The target is an anti-sigma factor antagonist from the Bacteroidota/Chlorobiota group, possibly a single domain of it.

Target sequence: MQFSEERTGKFYVLNVSGRLDASTSSSFEEKLTSIIDSGEKNILINFKELDYISSMGLRVLLQAAKKVKVSQGSISLCEMKDNILEVFDIAGFTQVFQIYKTYNDAVA

Starting antibody Fv, with heavy (HC) and light (LC) chains each numbered sequentially: VH: QVQLVQSGAEVKKPGASVKVSCKASGYTFTDYAMHWVRQAPGQGLEWMGEILPVFGNTNYNEKFKSRVTMTRDTSTSTVYMELSSLRSEDTAVYYCARYDSDNRDILWGQGTTVTVSS VL: DIQMTQSPSSLSASVGDRVTITCRASQGGDSTVAWYQQKPGKAPKLLIYSTSSRQTGVPSRFSGSGSGTDFTFTISSLQPEDIATYYCQQYRSLRKTFGQGTKLEIK

The two are predicted to dock like this:
């Protein structure tokens, strides 16, 4: 799992590649927690290169959404492949996150 | 073991309310949405709505929105579905269900029969 | 809400026959469909998800296809144990709408 970070508009952007499963969820949790603890309130996660997400990965996202909401912030998602978005739809999580189809839609 | 155990059968009169419980065990309750689906005798499946236990937020089928309330108790890992202003056509088996995205499988409760008769 | 219309409502076929059930969504777009088998007194069992993906342990005679508003479920060679009611469900939208069901019987 690889991360890259950038700032675009109001967003602190976290680009994620690879698989978000039991073996990678702790590094994702540490990265998100670090970003939130640094004071970032408007986080955009770019899933363009994410190939898989497990229930463990979803749990990390939910906890981060809960944590950032305490500081009046939010987590938005963009660029999900259809198989990833289906996981969110089935799990009932599409109401938790602002989801943009494309990166440009999010940052425009 | 992973399971959903629902409360027992109910017999109600028109105009009353019913509250069905669904207790989850064997998995992390707050990680998954819980759905409610009903099936009237001889009829098809009807999705009623869902609740996400971590935040308690709900999403209801428009047909039931004015009469249904879904709640949860995270301390007992239990979801509740309350349907008010019961009518005879609300006679059905009510199921709770959890989708497991890892295994692409659905865990169903055993069903709760609600009978509405005058 | 997206309505799912299944056809036929009932179907009678012989062992070994190819069985086809269709489901039409009232609105197009990025609909994805699941297919369930339900036997009397039992909760539904997922057979097909994401329109065409077979669930683990489901026999290869079961398949699904389709896109847009039109979806098809096929049993390539009907077996006696396939007597059941079959449901489609769309679940991509906020509403997880079921079709009305197709009752399958053996002649």
């Amino acid at each position: 799992m690889q991360f890259s970070e950038e700032r675009t508009g109001k967003f602190y952007v976290l680009n994620v590649s690879g698989r978000l499963d039991a073996s990678t969820s702790s590094s994702f949790e540490e990265k998100l927690t670090s970003i939130i603890d640094s004071g970032e309130k408007n986080i955009l996660i770019n899933f363009k290169e994410l190939d898989y997400i497990s229930s463990m990965g979803l749990r990390v996202l939910l906890q981060a959404a809960k944590k950032v909401k305490v500081s009046q912030g939010s987590i938005s998602l963009c660029e999900m492949k259809d198989n990833i978005l289906e996981v969110f739809d089935i799990a009932g999580f599409t109401q938790v996150f602002q989801i943009y189809k494309t990166y440009n839609d999010a940052v425009a | 073991q992973v399971q959903l155990v629902q409360s027992g059968a109910e017999v109600k009169k028109p105009g009353a309310s019913v509250k069905v419980s669904c207790k989850a065990s064997g998995y992390t309750f707050t990680d998954y949405a819980m759905h409610w689906v009903r099936q009237a005798p001889g009829q098809g499946l009807e999705w009623m709505g869902e609740i996400l236990p971590v935040f308690g937020n709900t999403n209801y089928n428009e047909k039931f929105k004015s009469r249904v309330t879904m709640t949860r108790d995270t301390s007992t890992s239990t979801v509740y579905m309350e349907l008010s202003s019961l009518r005879s056509e609300d006679t059905a088996v009510y199921y709770c269900a959890r989708y497991d995205s890892d295994n692409r499988d659905i865990l169903w409760g055993q069903g709760t029969t609600v009978t509405v008769s005058s | 809400d997206i309505q799912m219309t299944q056809s036929p409502s009932s179907l009678s076929a012989s062992v070994g026959d190819r069985v086809t059930i269709t489901c039409r969504a009232s609105q197009g777009g990025d609909s994805t469909v699941a297919w369930y088998q339900q036997k009397p007194g039992k909760a539904p069992k997922l057979l097909i998800y994401s329109t065409s993906s077979r669930q683990t342990g489901v026999p290869s005679r079961f398949s699904g296809s389709g896109s847009g508003t039109d979806f098809t479920f096929t049993i390539s060679s009907l077996q006696p144990e396939d007597i059941a009611t079959y449901y489609c469900q769309q679940y991509r939208s906020l509403r997880k709408t079921f079709g009305q069901g197709t009752k399958l019987e053996i002649k």

All structures and outcomes here were computed, not measured, with each effect obtained by comparing predicted interfaces.

## Step 1: HC position 52

HC Leu52Val improved the modelled interface and became the current lead. In CDR-H2, leucine had rested against target Phe93 and Val96. Valine kept both and added target Gln95, suggesting that a shorter hydrophobic side chain let the loop settle more closely onto this patch.

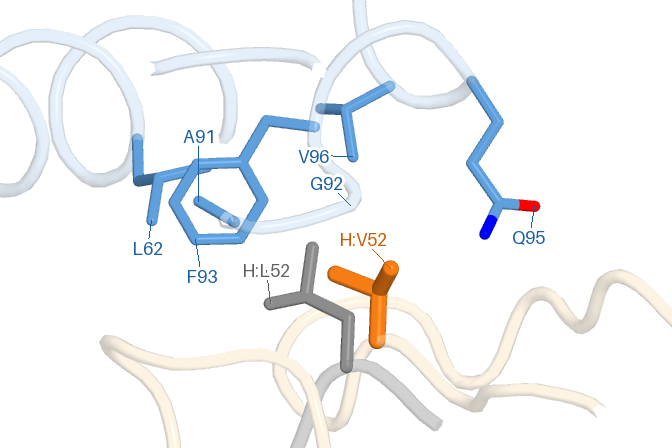
HC Leu52Val near target Phe93, Gln95 and Val96, with the old side chain gray, the new one orange and target residues blue. Each close-up shows one of several predicted models, with close polar atoms joined by dashes; the description keeps to bonds found in a majority of the models.

## Step 2: LC position 91

LC Tyr91Phe was computed to be about neutral and was not kept. The CDR-L3 tyrosine had hydrogen-bonded to target Glu86 and lain against Glu86 and Ile90, whereas phenylalanine, lacking the hydroxyl, made no consistent contact. HC Tyr32 also left target Ser55. Gains in CDR-H2, including a hydrogen bond from HC Asn57 to the target Gln95 backbone, may have offset these losses.

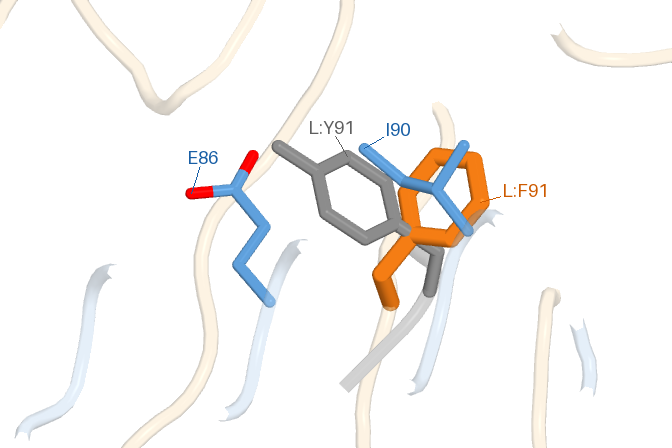
LC Tyr91Phe with target Glu86 and Ile90.

## Step 3: HC position 57

HC Asn57Met was strongly disfavored by the calculation and was dropped. The CDR-H2 asparagine had touched target Gln95 and hydrogen-bonded to it. The methionine variant could not be placed reliably on the target, so its contacts are unknown, but losing the amide probably removed a polar anchor.

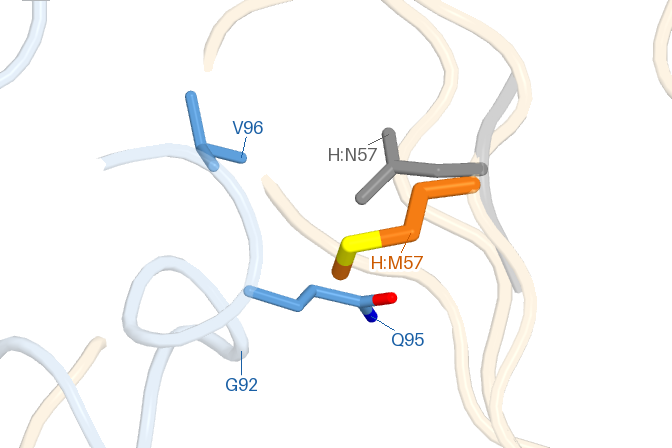
HC Asn57Met, laid onto the earlier design's pose, with target Gly92, Gln95 and Val96.

## Step 4: HC position 52

HC Val52Lys came out roughly level with the current lead, which stayed in place. Lysine gave up valine's contacts with target Phe93 and Val96, stayed against Gln95 and hydrogen-bonded to the backbone of Thr94 and Phe97. The antibody adopted a different pose, so this does not show that lysine suited the original hydrophobic site.

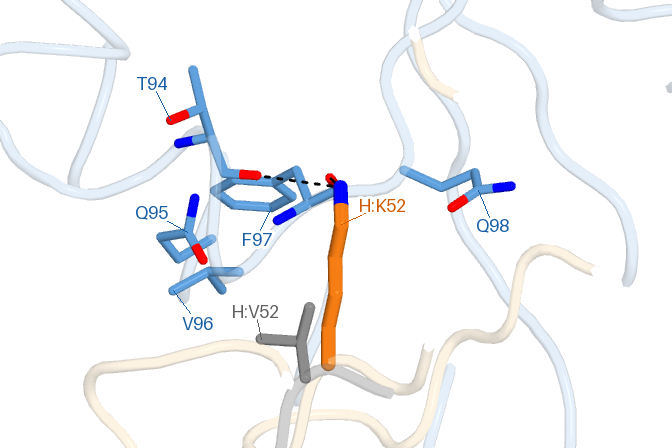
HC Val52Lys, with the old binder laid onto the new pose, near target Thr94, Gln95, Val96 and Phe97.

## Step 5: HC position 55

HC Phe55Leu was computed to be favorable and joined the current lead. The CDR-H2 phenylalanine had touched target Ala65, Lys66 and Val96, and leucine retained only Lys66 and Val96. No added contact explained the gain, though a smaller aliphatic group may have fitted between these helical residues more easily than a ring.

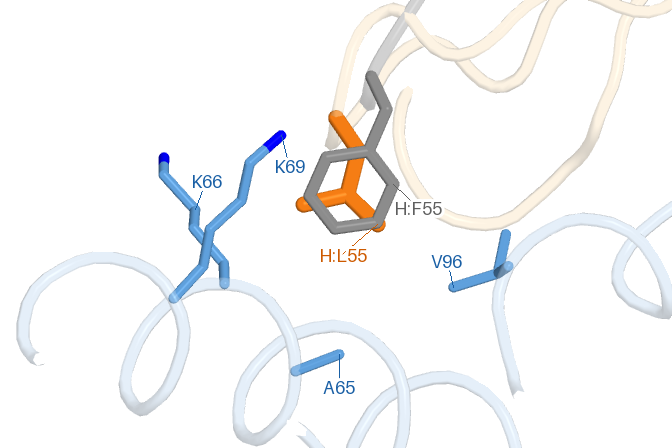
HC Phe55Leu with target Ala65, Lys66 and Val96.

## Step 6: LC position 50

With LC Ser50Leu the modelled interface deteriorated, and serine was retained. This CDR-L2 residue had hydrogen-bonded to target Glu86, while leucine merely leaned against it. Losing a hydrogen-bond donor beside a carboxylate was the likely cost, and a salt bridge gained between LC Arg92 and target Asp82 did not make up for it.

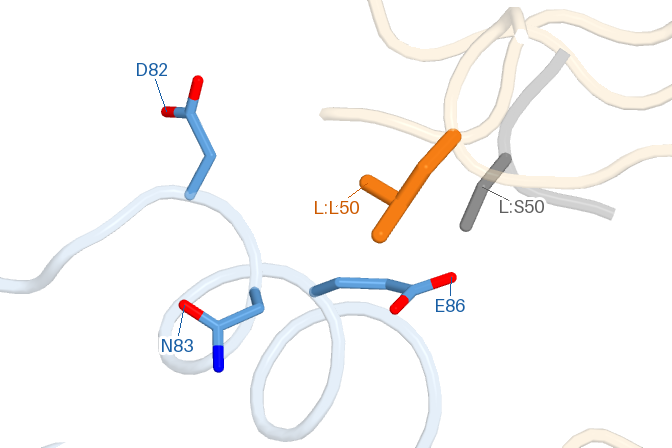
LC Ser50Leu with target Asp82, Asn83 and Glu86.

## Step 7: HC position 32

HC Tyr32Lys was computed to be unfavorable and was set aside. The CDR-H1 tyrosine had grazed target Ser55 and Phe93, and lysine brushed only Ser55. HC Val52 also lost target Val96, although LC Arg92 again paired with target Asp82. The ring may have supported the packing around the hydrophobic patch.

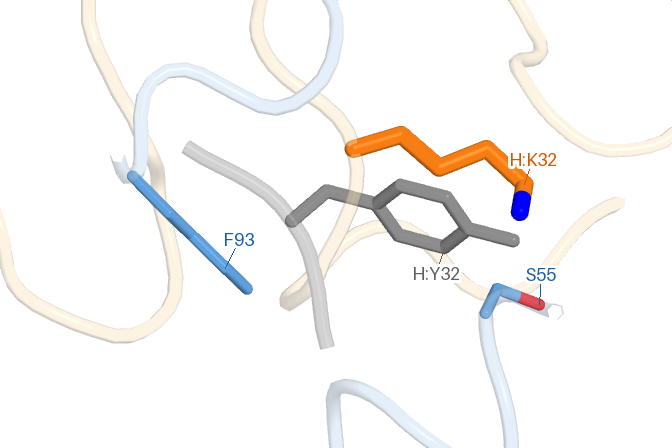
HC Tyr32Lys with target Ser55 and Phe93.

## Step 8: LC position 94

The calculation disfavored LC Leu94Trp, so it was not adopted. The CDR-L3 leucine had nestled against target Thr94 and Gln95. Tryptophan kept Gln95 but exchanged the Thr94 packing for a backbone hydrogen bond. The large indole may have fitted this spot less well.

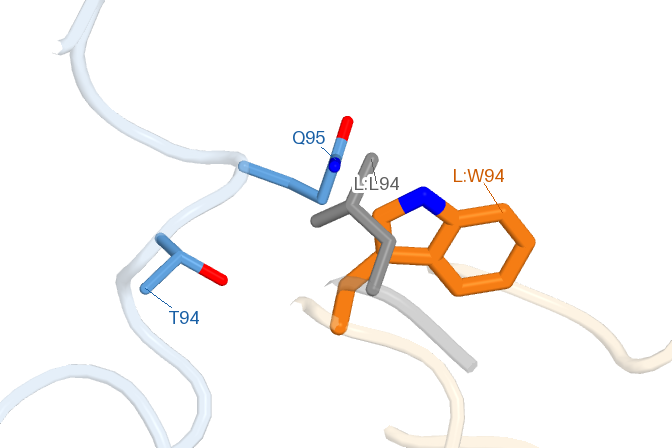
LC Leu94Trp with target Thr94 and Gln95.

## Step 9: HC position 50

HC Glu50Leu made the modelled interface deteriorate sharply and was discarded. The CDR-H2 glutamate had only skimmed target Gly92 and Gln95, and leucine skimmed Gly92 alone. So small a change in contacts does not explain the result. The glutamate may have helped organize the antibody's own loops.

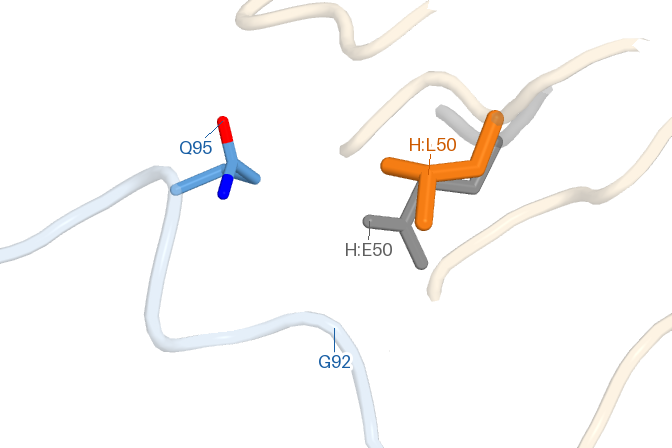
HC Glu50Leu with target Gly92 and Gln95.

## Step 10: LC position 93

LC Ser93Pro was computed to be highly unfavorable, leaving the current lead unchanged. The CDR-L3 serine had made glancing contact with target Asp89 and Thr94, and proline did so only with Asp89. Next door, LC Arg92 lost its salt bridge to target Asp89. Proline restricts the backbone and lacks an amide hydrogen, so it plausibly disturbed how the loop met this aspartate.

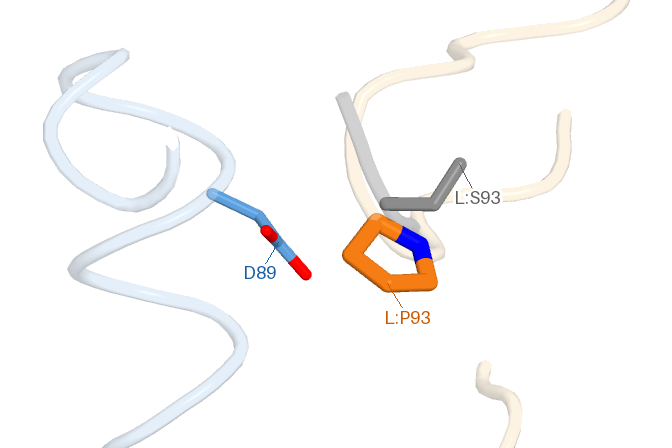
LC Ser93Pro with target Asp89.

## Step 11: HC position 104

HC Arg104Ser was heavily disfavored by the calculation and went no further. The CDR-H3 arginine had formed a salt bridge with target Glu86, but serine had no lasting contact with the target. The site appeared to need the arginine's reach, its positive charge, or both.

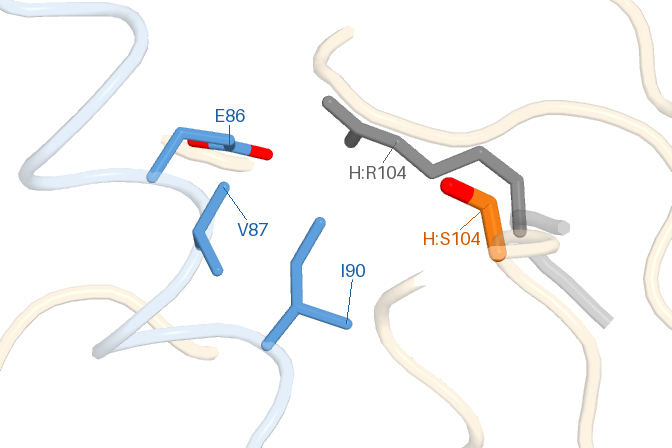
HC Arg104Ser with target Glu86, Val87 and Ile90.

## Step 12: HC position 31

HC Asp31Val caused the modelled interface to deteriorate and was not kept. The CDR-H1 aspartate had sat against target Arg59. Valine spread across Leu58, Arg59, Leu62 and Phe93, and HC Tyr32 gained target Leu58 and Ala91. However, HC Asp102 lost its packing and hydrogen bonds with target Ser55. The added hydrophobic contact apparently did not repay that loss and the removal of a negative charge beside Arg59.

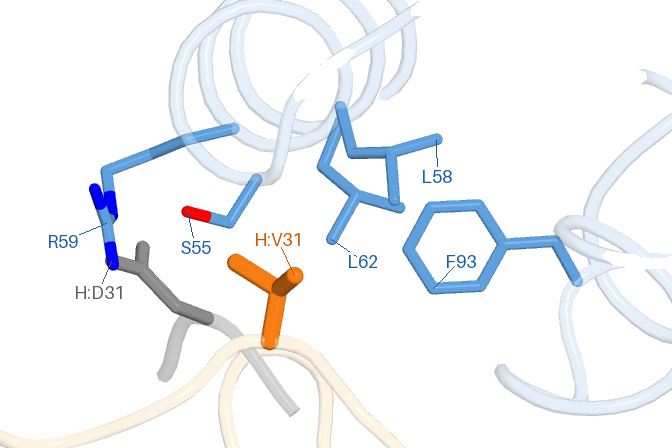
HC Asp31Val with target Ser55, Leu58, Arg59, Leu62 and Phe93.

## Step 13: HC position 31

HC Asp31Glu was computed to be unfavorable, and aspartate remained. Glutamate kept the contact with target Arg59, formed a salt bridge to it and hydrogen-bonded to target Gln63. HC Ala33 and HC Tyr99 also picked up target Phe93 and Ala91, respectively. These gains do not account for the outcome. Together with the valine result, it suggested that both short length and negative charge mattered here.

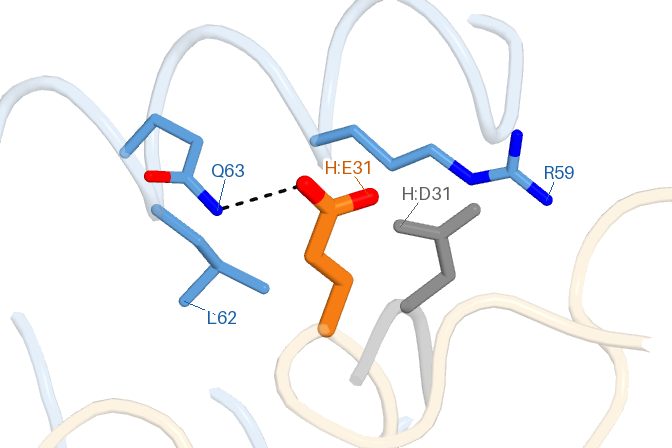
HC Asp31Glu with target Arg59, Leu62 and Gln63.

## Step 14: HC position 58

HC Thr58Ser left the modelled interface essentially unchanged and was not carried forward. Both residues hydrogen-bonded to target Gln95 through the backbone, so the threonine methyl group in this part of CDR-H2 seemed to contribute little.

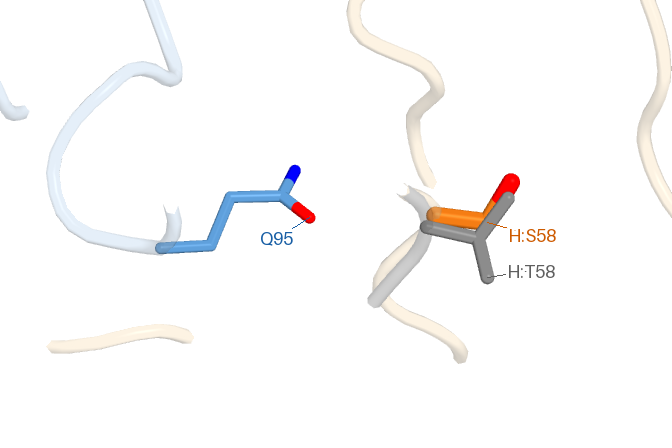
HC Thr58Ser with target Gln95.

## Step 15: LC position 93

LC Ser93Arg was favored by the calculation and entered the current lead. Where serine had just brushed target Asp89 and Thr94, arginine made a backbone hydrogen bond to Asp89. LC Arg92 gained a salt bridge with target Asp82 and contact with Glu86, while HC Ala33 met target Phe93. The new arginine formed no salt bridge itself, so it probably helped by seating CDR-L3 better and adding positive charge near an acidic helix.

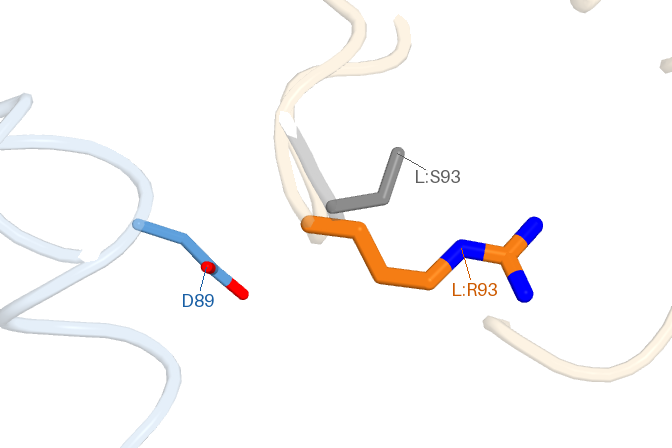
LC Ser93Arg with target Asp89.

## Step 16: HC position 54

The modelled interface improved with HC Val54Leu, which was carried forward. The CDR-H2 valine had touched target Leu62 and Lys66, and the longer leucine also reached Gln63, probably covering that helix face more fully. The salt bridge between HC Arg104 and target Glu86 reappeared as well and may have contributed.

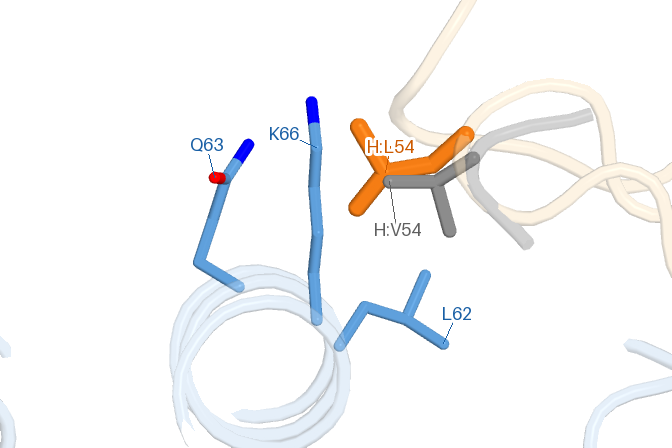
HC Val54Leu with target Leu62, Gln63 and Lys66.

## Step 17: LC position 50

LC Ser50Lys was disfavored by the calculation, and the current lead stood. Despite its complementary charge, lysine only lay against target Glu86, and serine's hydrogen bond was lost. LC Tyr91 gained contact with target Asp89, but LC Arg92 lost its salt bridge to target Asp82 and its packing against Glu86 and Asp89. As with leucine, a larger side chain seemed unable to reproduce serine's close polar fit.

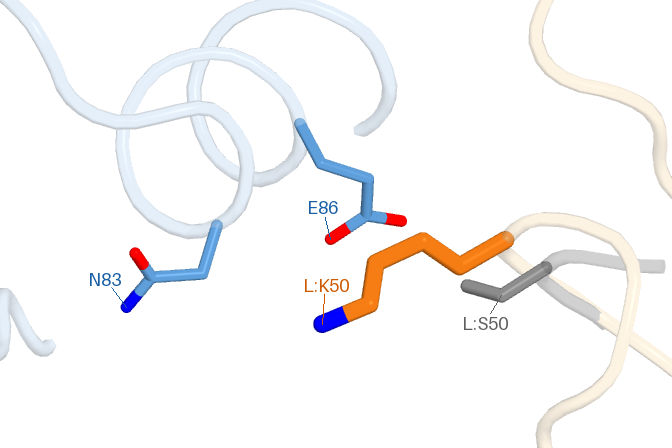
LC Ser50Lys with target Asn83 and Glu86.

## The final design

The best design was HC Leu52Val + HC Val54Leu + HC Phe55Leu + LC Ser93Arg. Its modelled interface was greatly improved over the start and was predicted with confidence.

Final sequence: VH: QVQLVQSGAEVKKPGASVKVSCKASGYTFTDYAMHWVRQAPGQGLEWMGEIVPLLGNTNYNEKFKSRVTMTRDTSTSTVYMELSSLRSEDTAVYYCARYDSDNRDILWGQGTTVTVSS VL: DIQMTQSPSSLSASVGDRVTITCRASQGGDSTVAWYQQKPGKAPKLLIYSTSSRQTGVPSRFSGSGSGTDFTFTISSLQPEDIATYYCQQYRRLRKTFGQGTKLEIK

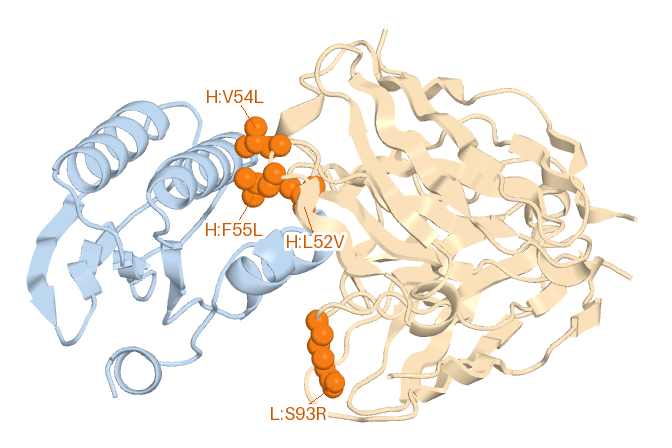
The whole final complex, with the target pale blue, the binder pale orange and the side chains that differ from the start as orange spheres.

## What the predictions favor

On target Leu62, Gln63, Lys66, Phe93 and Val96, the predictions favor closely sized aliphatic side chains: valine at HC 52 and leucine at HC 54 and 55. At neighboring target Thr94 and Gln95, they favor leucine at LC 94 and asparagine at HC 57.

Along target Asp82, Glu86 and Asp89, they favor positive charges and well-placed hydrogen-bond donors. That meant arginine at HC 104, LC 92 and LC 93, a small serine at LC 50, and LC Lys96 bonding to the target Asp89 backbone. HC Tyr99 and LC Tyr91 covered target Ile90, although the LC Tyr91 hydroxyl appeared dispensable. LC Asp30 remained near the like-charged target Asp82, and no replacement was tested.

At target Arg59 and Ser55, the modelled partners were short acidic residues, HC Asp31 and HC Asp102. HC Tyr32 and HC Glu50 appear worth preserving despite their slight direct contact.

The predictions argue against proline at LC 93, larger residues at LC 50, tryptophan at LC 94, and hydrophobic replacements for the polar residues at HC 31, 50 and 57. Extra contacts or a complementary charge did not by themselves ensure a better modelled interface.